# Editing a minibinder against shikimate kinase

A phenylalanine on one helix of this shikimate kinase, from an unclassified Eubacteriales bacterium, offers a binder a broad aromatic face. The site also includes a proline-containing loop and several charged side chains. Our binder is a 67-residue minibinder with two helices. All structures and binding effects described here come from computation, not from measurement.

Target sequence: MKIALIGFMGSGKTTISKGLSNKMGYTFLDMDSIIETEMKLSVTQIFESYGEIGFRDIETKTLKNSINQDNIVIATGGGIVKKEENRKLLKDACISIYLKATEEQIYKNTENDTTRPLLNVPNKMEVIEKMMSERRPLYEKTADIVIDVTNRCVDDIVNEILEILNKRRI

Starting binder: QEEEEEEEEEDAAAFRAQYKRFKEMDKELRRLVRKAKSGKASKKEVKELKELRKQLIDLASRLSFPL

Predicted complex (target, then binder):
Amino acid sequence: MKIALIGFMGSGKTTISKGLSNKMGYTFLDMDSIIETEMKLSVTQIFESYGEIGFRDIETKTLKNSINQDNIVIATGGGIVKKEENRKLLKDACISIYLKATEEQIYKNTENDTTRPLLNVPNKMEVIEKMMSERRPLYEKTADIVIDVTNRCVDDIVNEILEILNKRRI
Amino acid sequence: QEEEEEEEEEDAAAFRAQYKRFKEMDKELRRLVRKAKSGKASKKEVKELKELRKQLIDLASRLSFPL
Repeated sequence: MKIALIGFMGSGKTTISKGLSNKMGYTFLDMDSIIETEMKLSVTQIFESYGEIGFRDIETKTLKNSINQDNIVIATGGGIVKKEENRKLLKDACISIYLKATEEQIYKNTENDTTRPLLNVPNKMEVIEKMMSERRPLYEKTADIVIDVTNRCVDDIVNEILEILNKRRI
Repeated sequence: QEEEEEEEEEDAAAFRAQYKRFKEMDKELRRLVRKAKSGKASKKEVKELKELRKQLIDLASRLSFPL
């Protein structure tokens, strides 16, 4: 199987993807880490050099290369769903899992994160609300499975995902 | 291919300009918030604070980092 986790920053995509891949014996792939390593640039620096158009093209190439592997769990970038081609690749090649969290949970999970300049602002909650209102429909229509992660520990979330995946395999 | 490279460069230039503007707006918003919290903000400055908050939300949404 090829499993992709989608969701807003602070939803636990990386931590849950690691836990899931470890329990399944699958390879863990973090797309933003792969992109930054290959480009030798941070995501912000990639946007500065190539714009969003260039970043989304790099993201599409990385997704295409990742899905050539089997038995993988992919932690995706929070904006991967903004490009239609990426949504189609996720739908056609992956079991896509949306990690759904409240705006309050996202706020709390990112309160000490200085690597997200757009969230390090005095009106952070308003920014989260705006960005999530725009992205949530895209996550919902891309996902095969929706998991509410609000106020839940990683192990319980991973076990729920495993139970759902086992039922699908029959 | 030349058209795609031009479009990407134009998009990157737009991102750099907007990100610079975002940092300037964030700095000014922090100043106005601090002034309002101290009770020293004028009626004009309260109006500026309100407008700047709205503009910063819109700009942050357009800049739209992947995470």

At the start, binder helix 1 runs from the target's I53, past that phenylalanine, F47, to the loop spanning P117 to P122. Helix 2 returns along the target's E126, K130 and E134. Edits always refer to the binder, and each candidate is compared with the reference, the best design so far.

## Candidate 1: E8P + A12G

This pair is computed to be unfavorable. Binder E8 lies against the target's I53, and A12 against its Y50, but the candidate cannot be placed reliably. Proline and glycine both tend to destabilize helices, which may outweigh removing a negative charge near target D57.

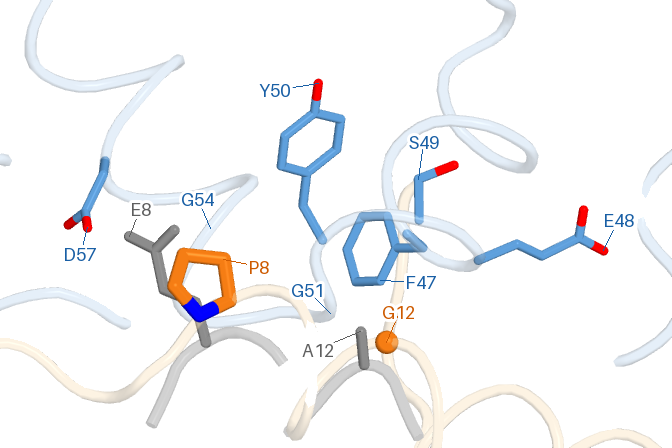
E8P + A12G near target Y50, G54 and D57, with old side chains gray, new ones orange and target residues blue. In every panel, a dashed line is a polar contact in that particular model; the discussion ignores those that don't recur across predictions.

## Candidate 2: A14R + I57V + P66F

These edits are computed to be favorable, and the candidate becomes the reference. Binder position 14 makes no lasting contact before or after. V57 keeps the target's E126 and K130 and adds V127. P66 meets target V43, F47 and F55, whereas F66 meets only F47. Aromatic pairing or a more regular helix end could help, though no edit is isolated.

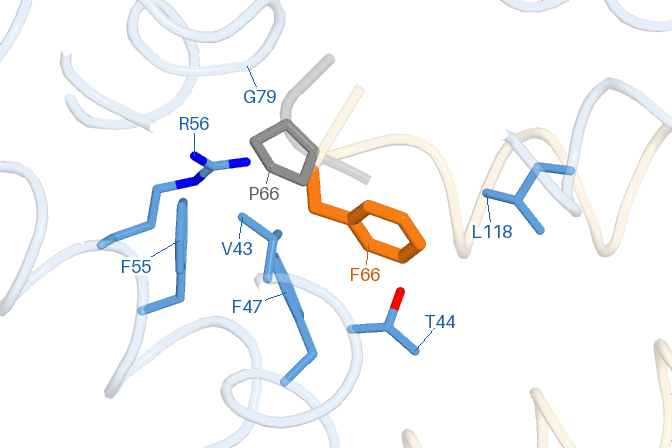
P66F beside target V43, F47 and F55.

## Candidate 3: S61H + F66I

The combination is computed to be unfavorable. Binder H61 preserves serine's hydrogen bond to target E134, and I66 reaches target L118 as well as F47. Binder D58 even gains a salt bridge to target K130. These contacts do not explain the decline.

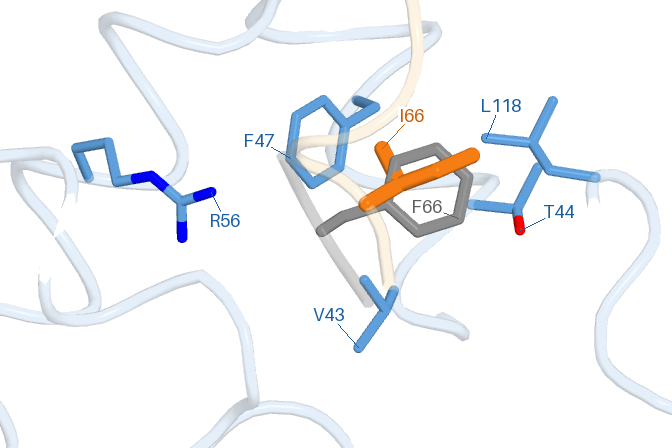
F66I beside target F47 and L118.

## Candidate 4: L29M + R53Y

Here the effect is computed to be strongly unfavorable. Binder M29 keeps leucine's contact with target P122 and adds N123. Y53 hydrogen-bonds to target E126, but gives up arginine's salt bridge to it and the backbone hydrogen bond to N123. Losing the charge pair is a plausible cause, although M29 may contribute.

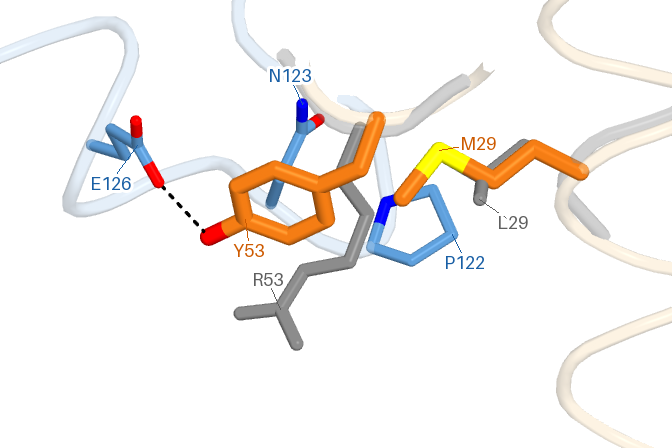
L29M + R53Y beside target P122, N123 and E126.

## Candidate 5: R30F + F65G

Together these are computed to be roughly neutral, so the reference stays. Binder F30 still rests on target P122 but loses arginine's hydrogen bond to the N120 backbone. F65, which has faced the target's K82 and R135 since candidate 2, loses those contacts on becoming glycine, while its backbone still bonds to target R56. The edits could each matter little, or could cancel.

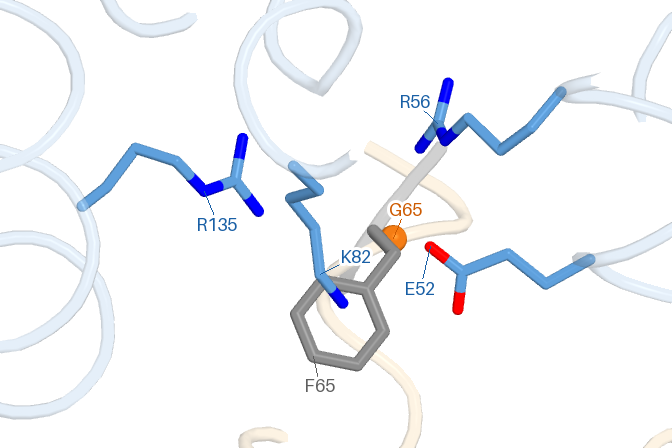
F65G near target R56, K82 and R135.

## Candidate 6: E7I + F15I + F22Y

This trio is computed to be highly unfavorable, and no dependable binding arrangement emerges. In the reference, binder E7 only grazes target I53, but F15 covers target F47 and E48, and F22 nestles among P117, L118 and V121. Isoleucine removes a flat ring, and tyrosine brings a hydroxyl to a nonpolar patch. Either could be costly.

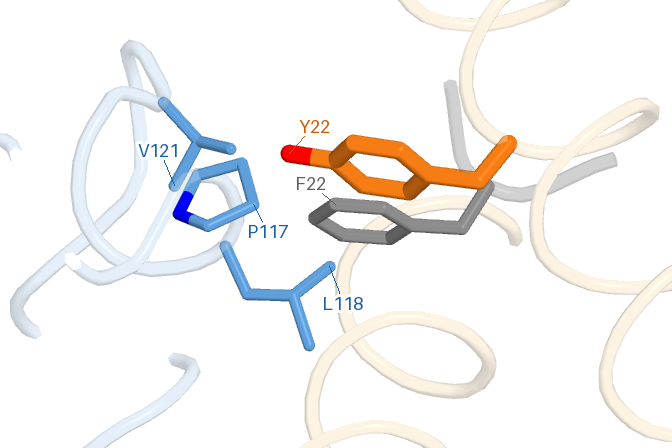
F22Y beside target P117, L118 and V121.

## Candidate 7: E8R + F66M + L67M

The computed result is essentially unchanged, and the edits are dropped. Binder R8 turns a like-charge approach to target D57 into a salt bridge. Meanwhile M66 loses target F47, and M67 trades target M9 and L118 for glancing contacts. A gain on helix 1 may be offset by a looser tail.

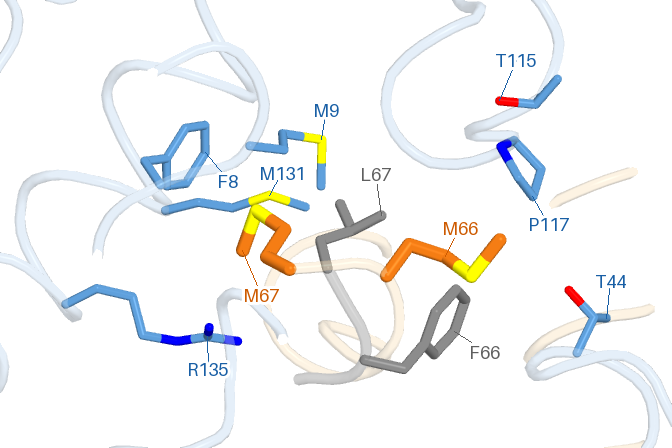
F66M + L67M near target M9, T44, P117 and R135.

## Candidate 8: D11W + L29K

This pair is computed to be very unfavorable, leaving the binder's position uncertain. Binder D11 normally hydrogen-bonds to the backbone of target E52 and I53, and tryptophan cannot accept such bonds as a carboxylate does. K29 also puts a charge where leucine meets target P122. Both are plausible liabilities.

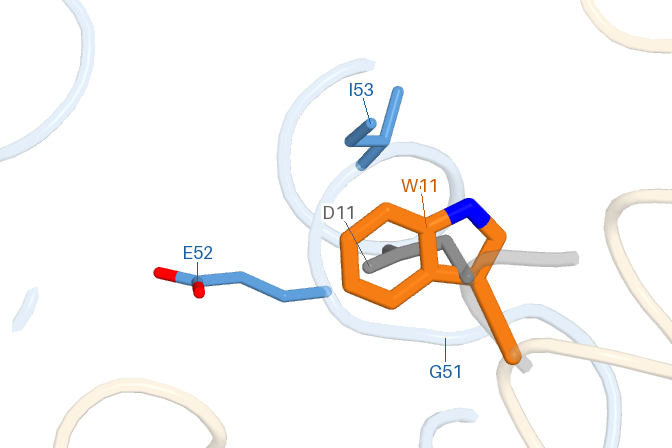
D11W beside target G51, E52 and I53.

## Candidate 9: F22L + R30L + A60V

These edits are computed to be strongly unfavorable. Binder L22 merely brushes target L118, where phenylalanine spans P117, L118 and V121. L30 loses the bond to target N120 and most of its contact with P122. V60 still meets target V127, but binder S61 loses its bond to target E134. The weakened grip on the loop probably contributes.

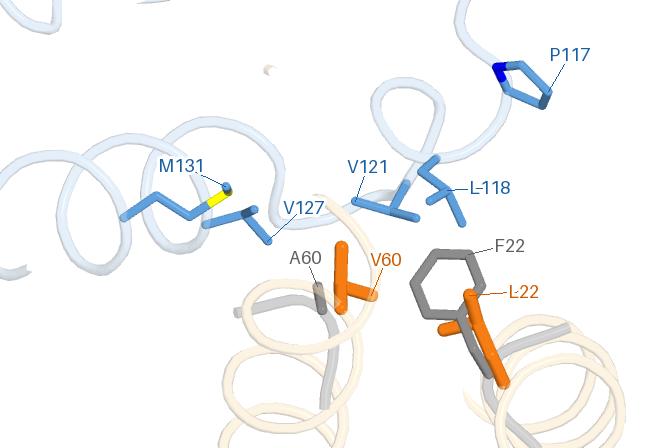
F22L + A60V near target P117, L118, V121 and V127.

## Candidate 10: R30T + D58Y

The outcome is computed to be unfavorable. Binder T30 gives up the bond to target N120 and scarcely reaches P122, suggesting that it is too short. Y58 loses aspartate's faint contact with target K130, and the bond from binder S61 to target E134 again disappears.

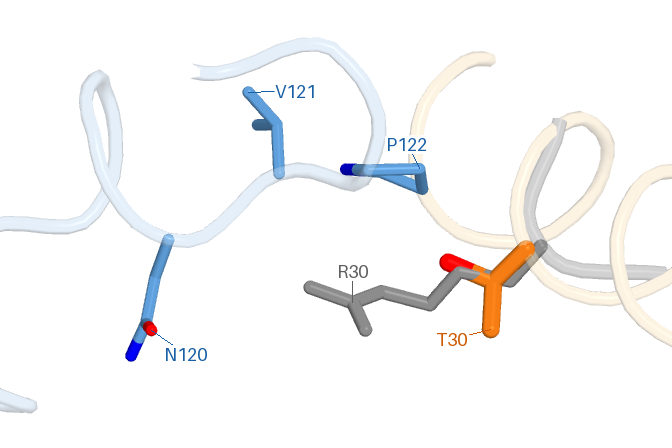
R30T beside target N120, V121 and P122.

## Candidate 11: S61M

On its own, S61M is computed to be unfavorable. Methionine touches the target's K130, M131 and E134, but cannot replace serine's hydrogen bond to E134. H61 kept that bond in a candidate that also declined, so small size may matter alongside polarity.

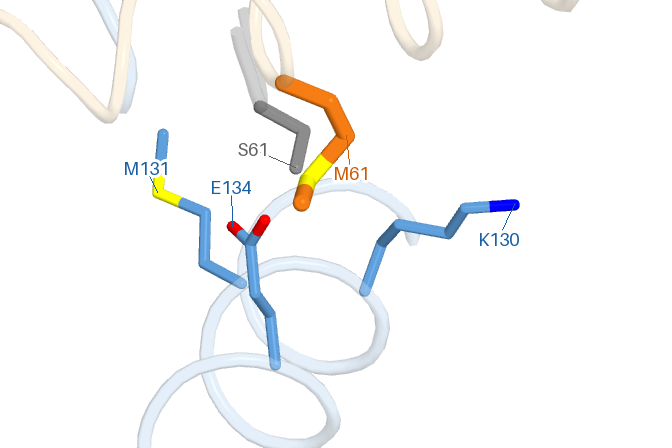
S61M beside target K130, M131 and E134.

## Candidate 12: R30W + L67Q

This combination is computed to be favorable and becomes the reference. Binder W30 gives up the bond to target N120 but spreads across V121 and P122, and binder V33 now reaches P122 too. Q67 exchanges nonpolar contacts with target M9 and L118 for a hydrogen bond to R116. Broader loop coverage, the new bond, or both could be responsible.

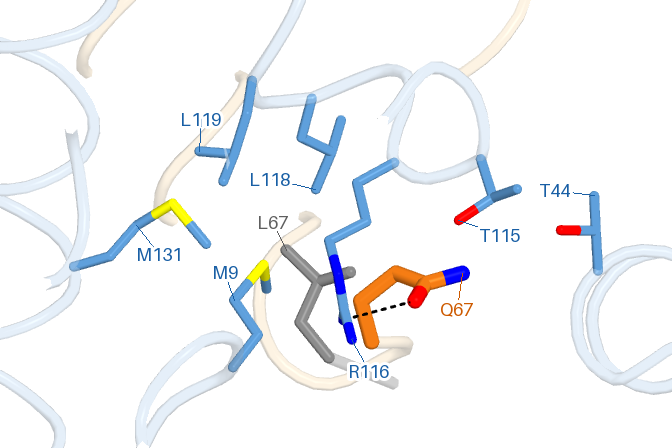
L67Q near target M9, R116 and L118.

## Candidate 13: F65G

Tried alone, F65G is computed to be favorable, and it is carried forward. The binder loses a contact with target K82 while keeping its backbone bond to target R56. Perhaps the ring fits poorly in these charged surroundings, or glycine lets the helix end settle. In candidate 5, R30F or the different background may have masked this benefit.

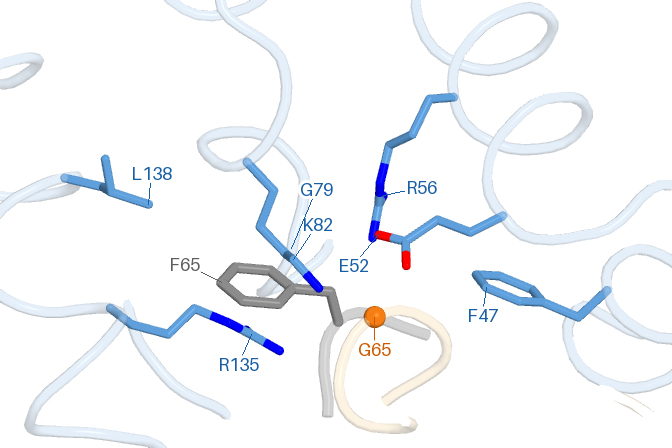
F65G near target R56, K82 and R135.

## Candidate 14: D26Y + V33I

The pair is computed to be markedly unfavorable. Binder D26 only skims the target's N120, V121 and P122, whereas Y26 presses against the last two. I33 keeps valine's contact with P122. However, binder W30 loses target V121, and binder R53 loses some contact with target N123, suggesting that the extra bulk displaces neighbors.

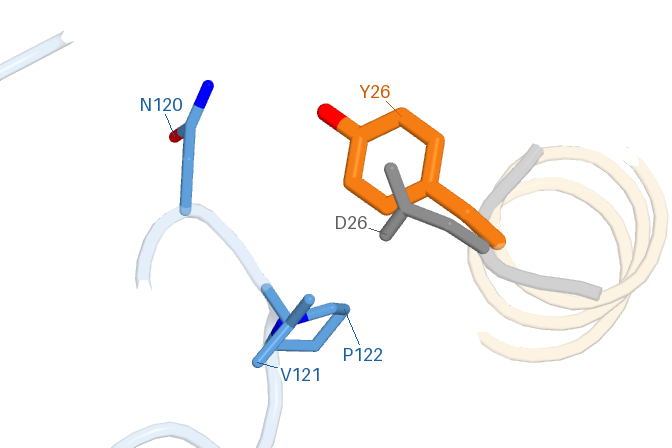
D26Y beside target N120, V121 and P122.

## Candidate 15: D11Y + R16F + W30F

This set is computed to be strongly unfavorable, with no trustworthy model of the complex. The edits remove the side chains through which binder D11 bonds to the backbone of target E52 and I53, and binder R16 to that of E48. They also shrink the ring covering target V121 and P122. Losing the polar anchors is a likely, but unisolated, cause.

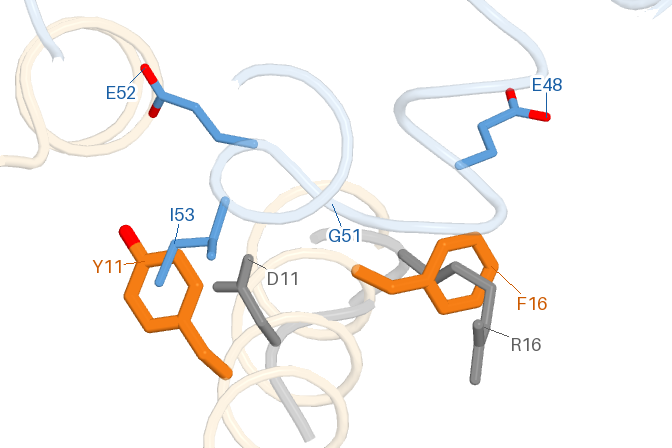
D11Y + R16F beside target E48, G51, E52 and I53.

## Candidate 16: M25V + D26N

These two edits are computed to be favorable, giving a new reference. Binder position 25 has no persistent target contact either way. N26 replaces aspartate's faint contacts by hydrogen-bonding to the backbone of target N120 and resting on V121. Unlike aspartate, its amide can donate a hydrogen bond with almost no added bulk. That is an appealing explanation, though V25 could act indirectly.

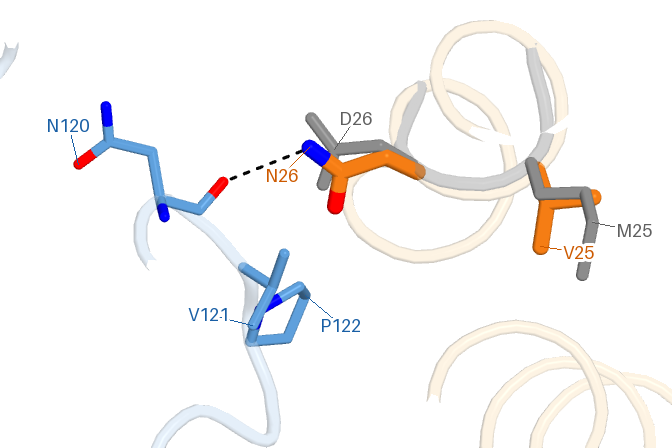
M25V + D26N near target N120, V121 and P122.

## Candidate 17: A60L + L63M

The change is computed to be highly unfavorable. Binder L60 adds target L118 to alanine's contact with V127, while M63 retains little of leucine's hold on L118. Along helix 2, R53, S61 and S64 lose interactions with target N123, K130 and M131, respectively. As with A60V, a larger residue may be pushing the helix out of place, although neither edit is tested alone.

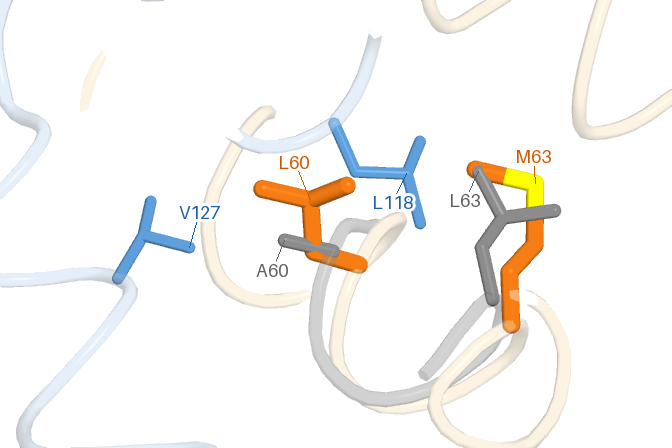
A60L + L63M beside target L118 and V127.

## The final design

Candidate 16 is the best overall, carrying A14R + M25V + D26N + R30W + I57V + F65G + P66F + L67Q. It is computed to be much more favorable than the start, and its interface is predicted with confidence.

Final binder: QEEEEEEEEEDAARFRAQYKRFKEVNKELWRLVRKAKSGKASKKEVKELKELRKQLVDLASRLSGFQ

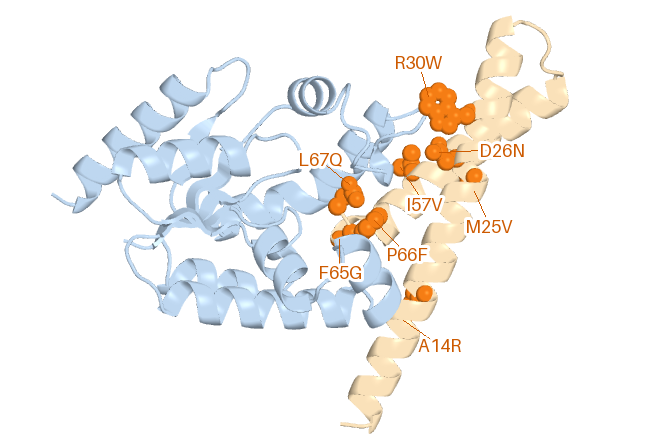
The final complex, with the target pale blue, the binder pale orange and side chains that differ from the start shown as orange spheres.

## What this target wants

The predictions favor nonpolar coverage of two patches. Binder F15 and F66 flank the target's F47. Binder F22, L29, W30, V33, L56 and L63 cover the target loop from P117 to P122, with phenylalanine at 22 and a broad ring at 30 appearing well suited.

Around these patches, the models favor polar side chains with specific partners. Binder D11, R16 and N26 bond to the target backbone, R53 pairs with target E126, and the small S61 bonds to target E134. Glycine is preferred to phenylalanine at binder position 65.

The predictions discourage helix breakers within helix 1, aromatic replacements for the polar anchors, short side chains at binder position 30, and added bulk at 26, 60 or 61. Most of these preferences are inferred from grouped edits, and only S61M and F65G are tested singly. A new contact is worth judging by what happens to its neighbors, since several candidates gain one and still lose predicted binding.